Designing a nanobody against a DUF3781 domain

The binder covers a patch of helices and an adjoining loop on a DUF3781 domain-containing protein from a Hyphomicrobiales bacterium. All structures and binding effects here are computed, not measured.

Target: MDKQYLVIEDTKKLIAANFTNTEMGLVRIAKNLNLQEMDESEIVRHCHKIILSTPISKIKVRGKNYYLYSHEYLAVLTINRSSLGIITAKPYL

Starting nanobody: EVQLLESGGGLVQPGGSLRLSCAASGRLSSNDKMAWFRQAPGKERELVSEINPFGYADYADSVKGRFTISRDNSKNTLYLQMNSLKPEDTAVYYCNAKSMLIDRGDDYWGQGTLVTVSS

Structure prediction before any mutation:
């Protein structure tokens, strides 16, 4: 049923260029990562930094999502593969 | 309220160059994607180029290699450098700003600036 998906630098490049957010999603990300002092544009830029800094070996495909495991930012981004919408971010050790 | 004001249009010979500017006034969000559209007489408005808040640019096939989009967030200004202009580039060029937050519906347009490429 599921085909093996290869995550390559082009995949990360597409995510970095085309990811989207919602207002409610940014509120959730700010709460989960303790970023409530940041405004919307700062949180979006924080997400962009997480994406750029996550090596492709730490980008996992599970079902309909990419999971970006950022050691640098101590966070996991969950991104829908088809829309490139950021669903959530959670702390990660 | 956001107001977009284009400038830099004019009459130029084929092969010439023009640089369009779009100044934004009001509270333009740094999350906004910005774009240039154009509309020739009797034709539908078409996307020419767009640039996201992080500087990733995209171009219509008809202008690739000739046009360059850029933005200066410190000045809230969008630019379009148009080189190697052809008569088919003749159109009114419109500046556009649209939110990248997909649940927000803001969409702003300027009044346009005319570019005429003719001998």
């Amino acid at each position: 049923m599921d085909k093996q998906y290869l995550v390559i630098e082009d995949t990360k490049k597409l995510i970095a260029a085309n990811f989207t957010n919602t207002e409610m999603g940014l509120v959730r990300i700010a709460k989960n990562l303790n970023l409530q002092e940041m405004d919307e544009s700062e949180i979006v830029r924080h997400c962009h930094k997480i994406i750029l800094s996550t090596p492709i070996s730490k980008i996992k495909v599970r079902g309909k999502n990419y999971y970006l495991y950022s050691h640098e930012y101590l966070a996991v981004l969950t991104i829908n593969r088809s829309s490139l919408g950021i669903i959530t971010a959670k702390p990660y050790l | 309220e956001v107001q977009l004001l284009e400038s830099g249009g004019g009459l130029v010979q084929p092969g010439g160059s023009l640089r369009l500017s779009c100044a934004a006034s009001g509270r333009l969000s740094s999350n906004d994607k910005m774009a240039w559209f154009r509309q020739a007489p009797g034709k539908e408005r078409e996307l020419v180029s767009e640039i996201n808040p992080f500087g990733y640019a995209d171009y219509a096939d008809s202008v690739k290699g000739r046009f360059t989009i850029s933005r200066d967030n410190s000045k809230n200004t969008l630019y379009l450098q148009m080189n190697s202009l052809k008569p088919e580039d003749t159109a009114v060029y419109y500046c556009n700003a649209k939110s990248m937050l997909i649940d927000r519906g803001d969409d702003y347009w300027g009044q346009g600036t005319l570019v005429t490429v003719s001998s």

Numbering runs sequentially along each chain, not by an antibody scheme. The patch comprises the target's helical Ala16 to Asn18, loop residues Phe19 to Thr22, and helical Glu23, Leu26, Glu40, Ser41, Val44, Arg45, His48 and Leu52. Mutated residues belong to the binder, and the partners they touch belong to the target. Each variant is made from and compared with the incumbent, the best design so far.

Variant 1. Asn31 in CDR1 touches Ser41 and Val44, and Leu101 in CDR3 touches Asn21 and Leu26. What follows from mutating asparagine 31 to leucine and leucine 101 to isoleucine? Prediction: The modelled interaction gets stronger, and both mutations carry forward. Leu31 keeps the same partners, while Ile101 meets Thr22, Glu23, Leu26 and Glu40. The binder's Met100 gains Phe19 contact and a backbone hydrogen bond with Asn21, suggesting a better-seated CDR3.

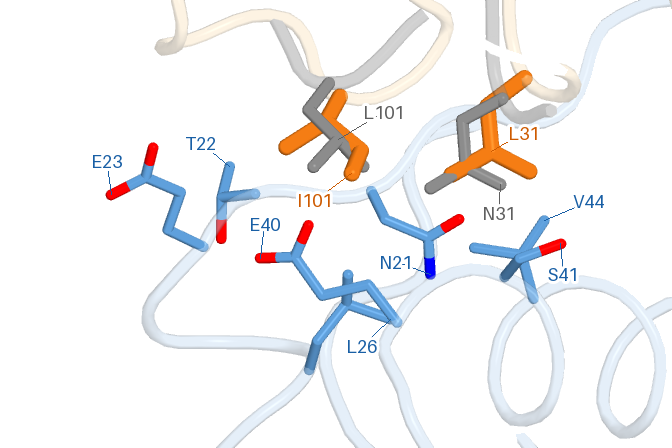
Leucine 101 to isoleucine and asparagine 31 to leucine near target Leu26, Glu40 and Val44, with old side chains gray, new ones orange and target residues blue. The close-ups each come from a single predicted structure, whose polar contacts are dashed; the discussion ignores those that don't recur across predictions.

Variant 2. Asn52 in CDR2 hydrogen-bonds to the backbone of Ala16 and Ala17, and Met100 rests against Phe19. How do asparagine 52 to tyrosine and methionine 100 to asparagine fare? Prediction: The calculation strongly disfavors them. Tyr52 touches Ala17 and Asn18 without those bonds, and Asn100 trades nonpolar contact with Phe19 for a bond to its backbone. Either loss could be responsible.

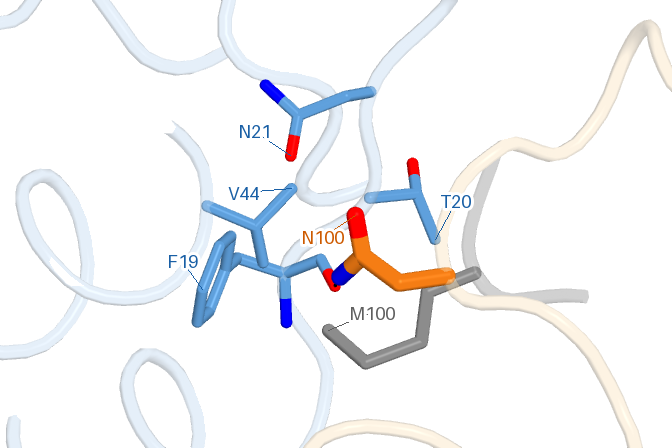
Methionine 100 to asparagine near target Phe19 and Asn21.

Variant 3. Ile102 lies against Thr20 and Thr22, and Arg104 forms salt bridges with Glu23 and Glu40. What about isoleucine 102 to lysine with arginine 104 to glycine? Prediction: The pair is expected to hurt. Lys102 loses Thr22, and Gly104 only grazes Glu23, probably leaving the acidic patch without a positive partner.

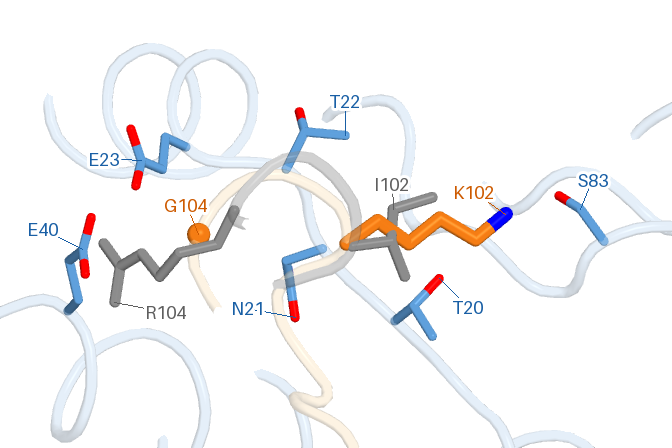
Isoleucine 102 to lysine and arginine 104 to glycine near target Thr22, Glu23 and Glu40.

Variant 4. Met100 contacts Phe19, and Ile102 contacts Thr20 and Thr22. What happens with methionine 100 to leucine and isoleucine 102 to leucine? Prediction: Predicted affinity decreases. Backbone bonds with Asn21 survive, but the Phe19 and Thr22 contacts disappear, suggesting that shape matters as well as hydrophobicity.

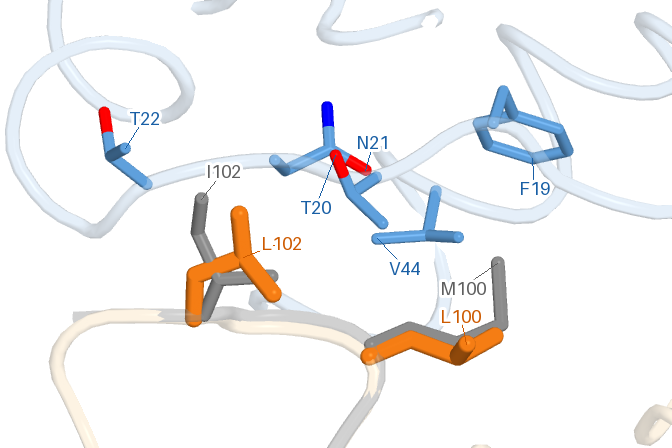
Methionine 100 to leucine and isoleucine 102 to leucine near target Phe19 and Thr22.

Variant 5. Glu50 in CDR2 just brushes Asn18, while Met100 leans on Phe19. What do glutamate 50 to phenylalanine and methionine 100 to isoleucine do? Prediction: They are predicted to stabilize the complex, giving a new incumbent. Phe50 covers Ala17, Ile100 retains Phe19, and the binder's Ile101 adds Asn21. Extra nonpolar contact may explain the gain, though neither mutation is tested alone.

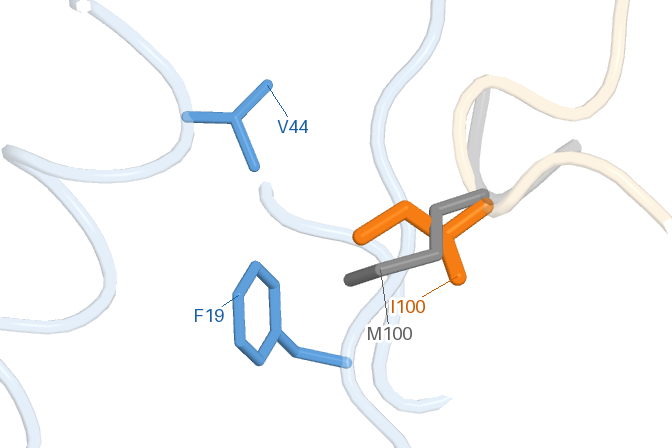
Methionine 100 to isoleucine near target Phe19 and Val44.

Variant 6. Leu31 touches Ser41 and Val44, and Arg104 pairs with Glu23 and Glu40. How do leucine 31 to isoleucine and arginine 104 to lysine compare? Prediction: The modelled interaction is essentially unchanged, so the incumbent stays. Ile31 keeps the same partners. Lys104 still touches Glu23 but forms a salt bridge only with Glu40, which apparently suffices.

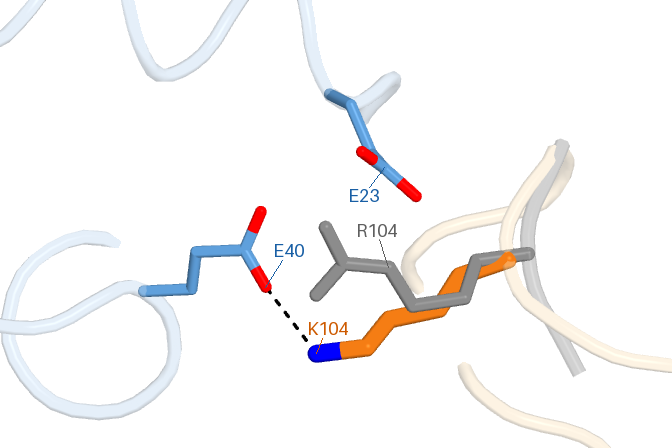
Arginine 104 to lysine near target Glu23 and Glu40.

Variant 7. Leu31 sits against Ser41 and Val44. Asp103 touches Thr22 and bonds to the backbone of Glu23, close to its negative side chain. What comes of leucine 31 to asparagine and aspartate 103 to threonine? Prediction: Predicted affinity holds about level, and neither is retained. Asn31 gives up Val44 but hydrogen-bonds to Ser41 and Arg45. Thr103 removes the like-charge pairing and adds a bond to Glu23. Gains and losses may cancel.

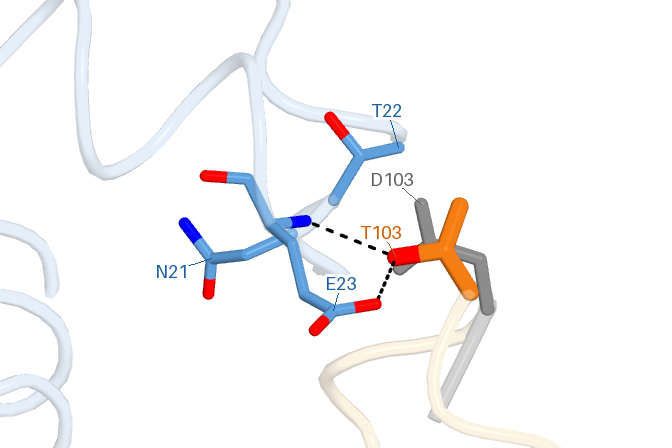
Aspartate 103 to threonine near target Thr22 and Glu23.

Variant 8. Phe54 in CDR2 nestles among Phe19, Val44, Arg45 and His48, while Arg104 engages Glu23 and Glu40. What is the effect of phenylalanine 54 to tyrosine with arginine 104 to isoleucine? Prediction: The modelled interaction gets much weaker. Tyr54 loses Val44 and Arg45, and Ile104 cannot form salt bridges. Both plausibly contribute.

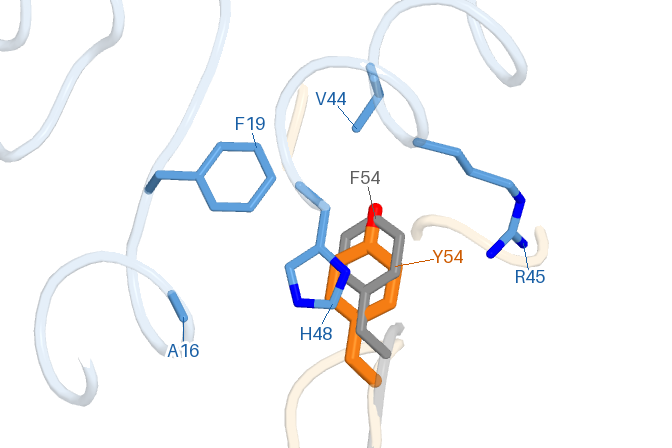
Phenylalanine 54 to tyrosine near target Phe19, Val44, Arg45 and His48.

Variant 9. Tyr56 in CDR2 touches Ala16, Ala17 and His48, hydrogen-bonding to the last, and Arg104 pairs with Glu23 and Glu40. What about tyrosine 56 to arginine and arginine 104 to lysine? Prediction: The calculation shows no clear preference, and the incumbent remains. Arg56 keeps the alanine contacts and the His48 bond and reaches the target's Leu52, while Lys104 holds Glu40. Each seems an adequate stand-in.

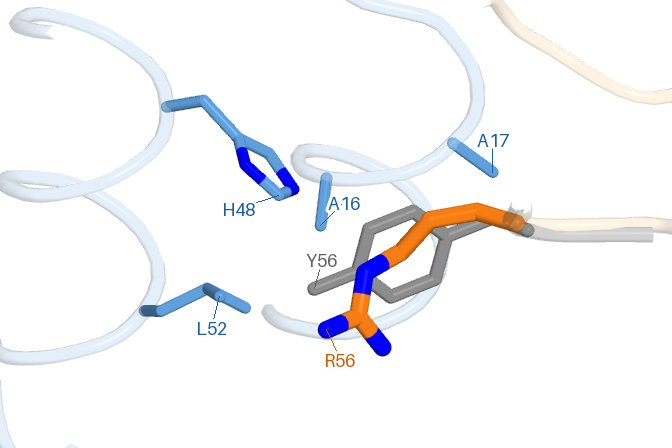
Tyrosine 56 to arginine near target Ala16, Ala17, His48 and Leu52.

Variant 10. Leu31 meets Ser41 and Val44, Phe50 meets Ala17, Ile102 meets Thr20 and Thr22, and Asp106 has no lasting partner. How do leucine 31 to asparagine, phenylalanine 50 to glutamate, isoleucine 102 to proline and aspartate 106 to glutamate fare together? Prediction: They are expected to hurt badly. Asn31 bonds to Ser41, but neither glutamate holds the target. Pro102 loses Thr22 and, lacking an amide hydrogen, the backbone bond with Asn21. Positions 50 and 102 are the likeliest causes.

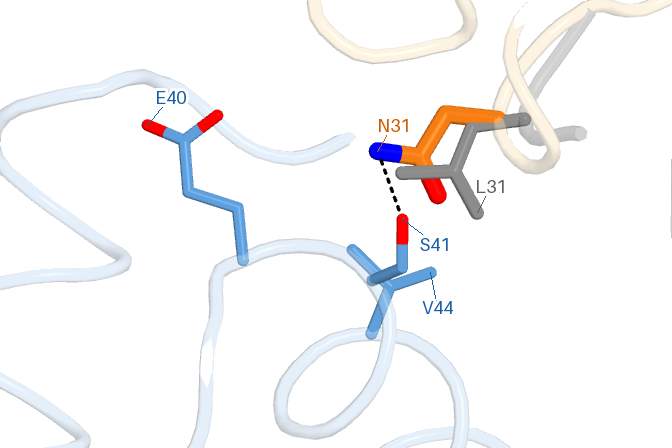
Leucine 31 to asparagine near target Ser41 and Val44.

Variant 11. Phe54 fills the site between Phe19, Val44, Arg45 and His48, and Ile102 spans Thr20 and Thr22. What follows from phenylalanine 54 to tyrosine with isoleucine 102 to valine? Prediction: Predicted affinity decreases sharply. Tyr54 keeps its partners here, but the shorter Val102 misses Thr22. The binder also loses the bonds from Asn52 to Ala16 and from Tyr56 to His48, plus Ile100's contact with Phe19. The added hydroxyl may unsettle its neighbors.

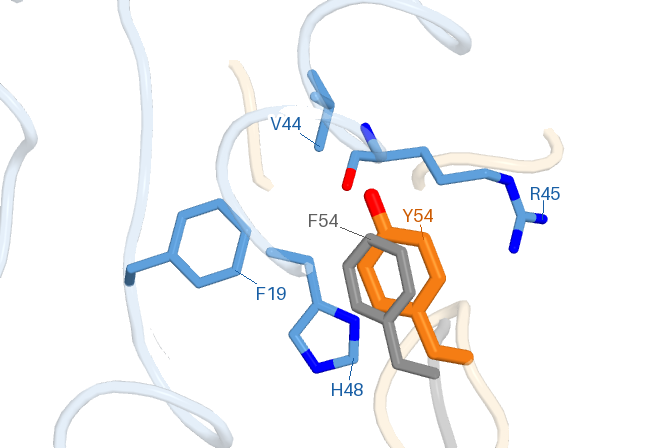
Phenylalanine 54 to tyrosine near target Phe19, Val44, Arg45 and His48.

Variant 12. Phe54, which also touches Val44, Arg45 and His48, shares Phe19 with Ile100. What do phenylalanine 54 to isoleucine and isoleucine 100 to tyrosine do? Prediction: A large destabilization of the complex is predicted. Ile54 leaves Phe19 and Val44, reaching the target's Leu52. Tyr100 extends to Ala17 and His48, while the binder's Asn52 loses its bonds to Ala16 and Ala17. Moving the ring to position 100 apparently cannot preserve the fit.

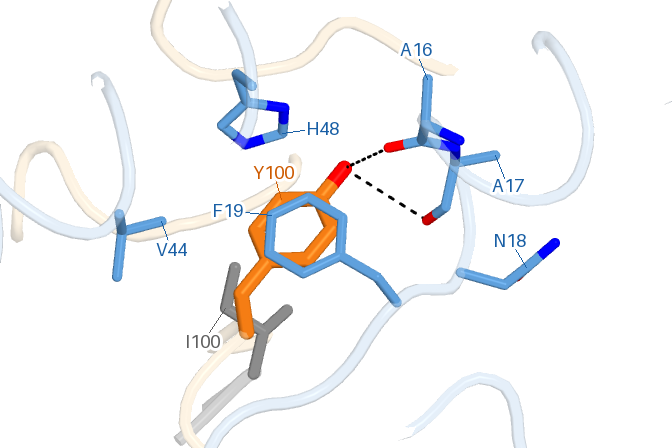
Isoleucine 100 to tyrosine near target Ala17, Phe19 and His48.

Variant 13. Phe50 covers Ala17, and Asp103 touches Thr22 and bonds to Glu23's backbone. How do phenylalanine 50 to isoleucine and aspartate 103 to glycine compare? Prediction: The calculation disfavors them. Ile50 shifts to Asn18, Gly103 makes no lasting contact, and the binder's Phe54 loses Phe19. These losses seem to outweigh any relief from charge repulsion.

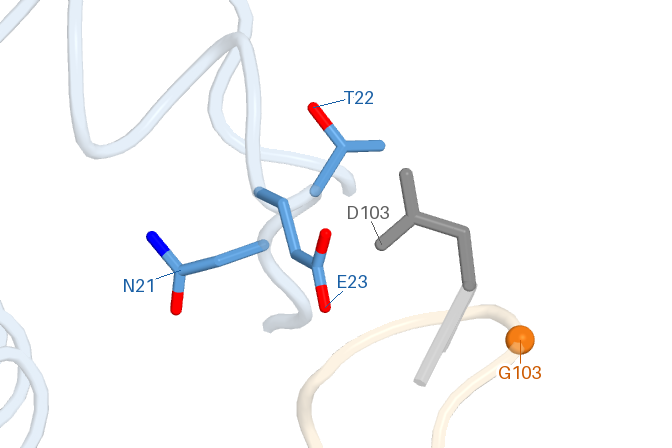
Aspartate 103 to glycine near target Thr22 and Glu23.

Variant 14. Ile100 rests on Phe19, and Ile102 on Thr20 and Thr22. What happens with isoleucine 100 to arginine and isoleucine 102 to leucine? Prediction: The modelled interaction gets far weaker. Arg100 bonds to the backbone of Ala17 and Phe19 but gives up the nonpolar contact, and Leu102 misses Thr22. Polar bonds appear a poor substitute for close fit here.

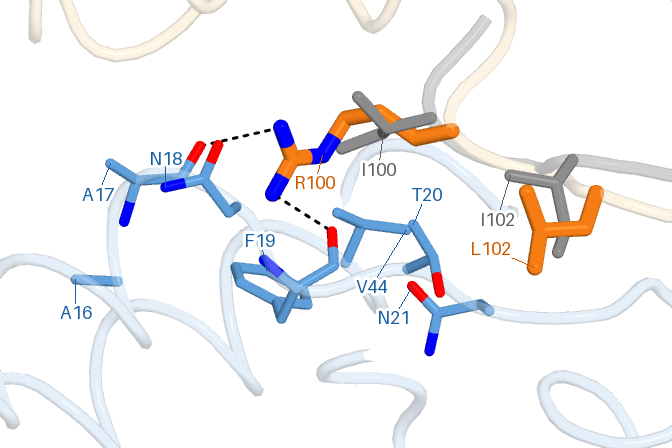
Isoleucine 100 to arginine and isoleucine 102 to leucine near target Ala17, Phe19 and Thr20.

Variant 15. Ser30 grazes Ser41 and Arg45, Phe50 touches Ala17, and Phe54 and Ile100 both meet Phe19. What comes of serine 30 to glycine, phenylalanine 50 to leucine, phenylalanine 54 to asparagine and isoleucine 100 to proline? Prediction: Predicted affinity falls steeply. The binder shifts position, Gly30 and Leu50 hold nothing steadily, Asn54 only skims Lys13 and Ala17, and Pro100 loses Phe19. Too little nonpolar anchoring probably remains.

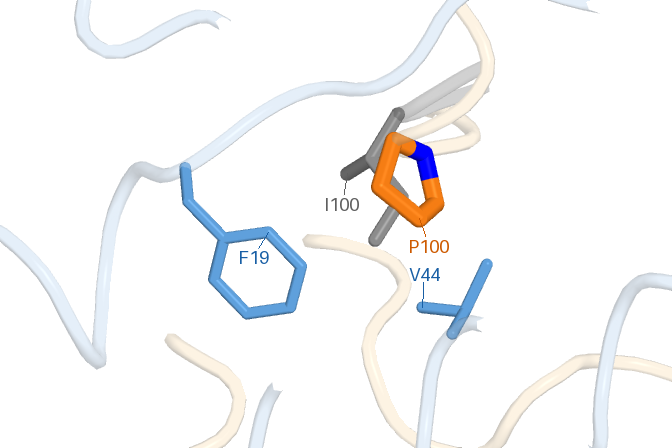
Isoleucine 100 to proline near target Phe19 and Val44.

Variant 16. Phe54 lies against Phe19, Val44, Arg45 and His48, and Asp103 against Thr22 and Glu23. What about phenylalanine 54 to glutamate with aspartate 103 to tyrosine? Prediction: The pair is strongly disfavored by the calculation. No reliable binding arrangement emerges, so contacts cannot explain the result, although burying a charge beside Phe19 and Val44 would plausibly be costly.

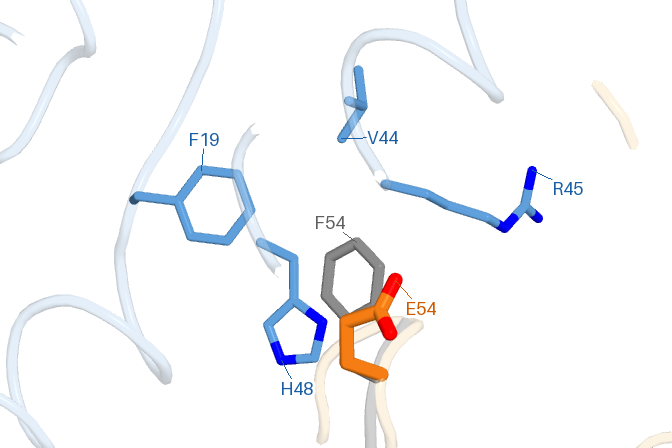
Phenylalanine 54 to glutamate, overlaid on the incumbent's pose, near target Phe19, Val44, Arg45 and His48.

Variant 17. Leu31 touches Ser41 and Val44, Ala57 has no lasting partner, Asp103 sits by Thr22 and Glu23, and Arg104 pairs with Glu23 and Glu40. How do leucine 31 to asparagine, alanine 57 to threonine, aspartate 103 to threonine and arginine 104 to lysine fare? Prediction: Together they are expected to help, and all carry forward. Asn31 bonds to Ser41 and Arg45, Thr103 bonds to Glu23, and Lys104 pairs with Glu40, while Thr57 stays clear of the target. Apart from Thr57, these mutations appeared in earlier neutral variants, so the contacts do not fully explain the gain.

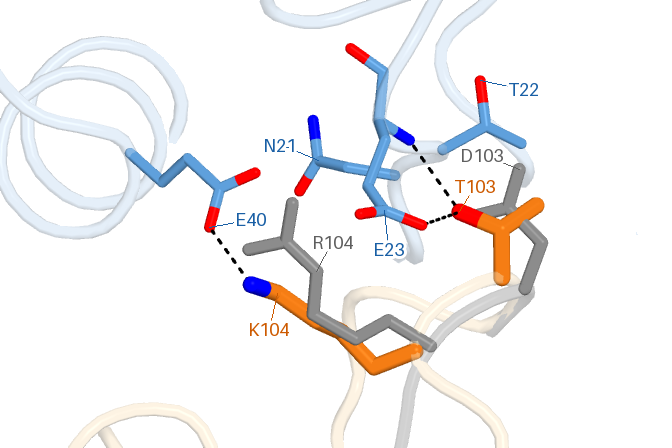
Aspartate 103 to threonine and arginine 104 to lysine near target Thr22, Glu23 and Glu40.

Variant 17 is the best design overall, with predicted affinity far above the start and a confidently modelled interface. It differs from the start by Phe50, Thr57, Ile100, Ile101, Thr103 and Lys104.

Final nanobody: EVQLLESGGGLVQPGGSLRLSCAASGRLSSNDKMAWFRQAPGKERELVSFINPFGYTDYADSVKGRFTISRDNSKNTLYLQMNSLKPEDTAVYYCNAKSIIITKGDDYWGQGTLVTVSS

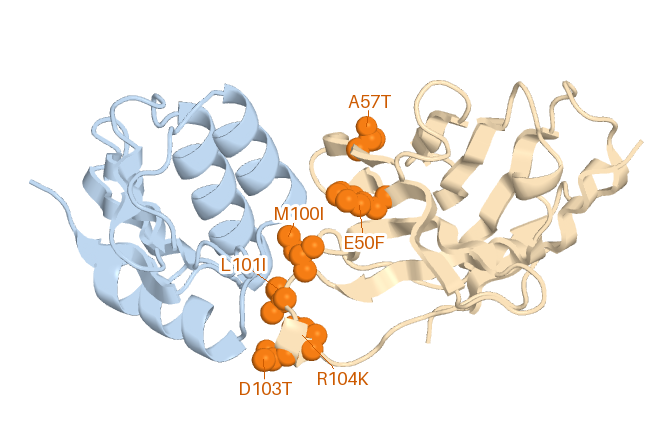
The final complex, with the target pale blue, the binder pale orange and side chains that differ from the start as orange spheres.

What does this target want? Mutations always came in groups, so single-position preferences are inferences. In CDR2, the predictions favor phenylalanine at 54 against the target's Phe19, Val44, Arg45 and His48, and another at 50 over Ala17. They favor asparagine at 52 for the backbone of Ala16 and Ala17, and accept tyrosine or arginine at 56 for His48.

In CDR3, they favor isoleucines at 100, 101 and 102, fitting Phe19, Leu26 and the loop threonines, with backbone bonds to Asn21. Threonine or aspartate at 103 holds Glu23, and lysine or arginine at 104 pairs with Glu40. Position 31 in CDR1 tolerates either polar asparagine or nonpolar leucine or isoleucine.

The predictions disfavor every variant that replaces Phe54 or Ile102, even conservatively, puts a polar residue or proline at 100, or removes the positive charge at 104.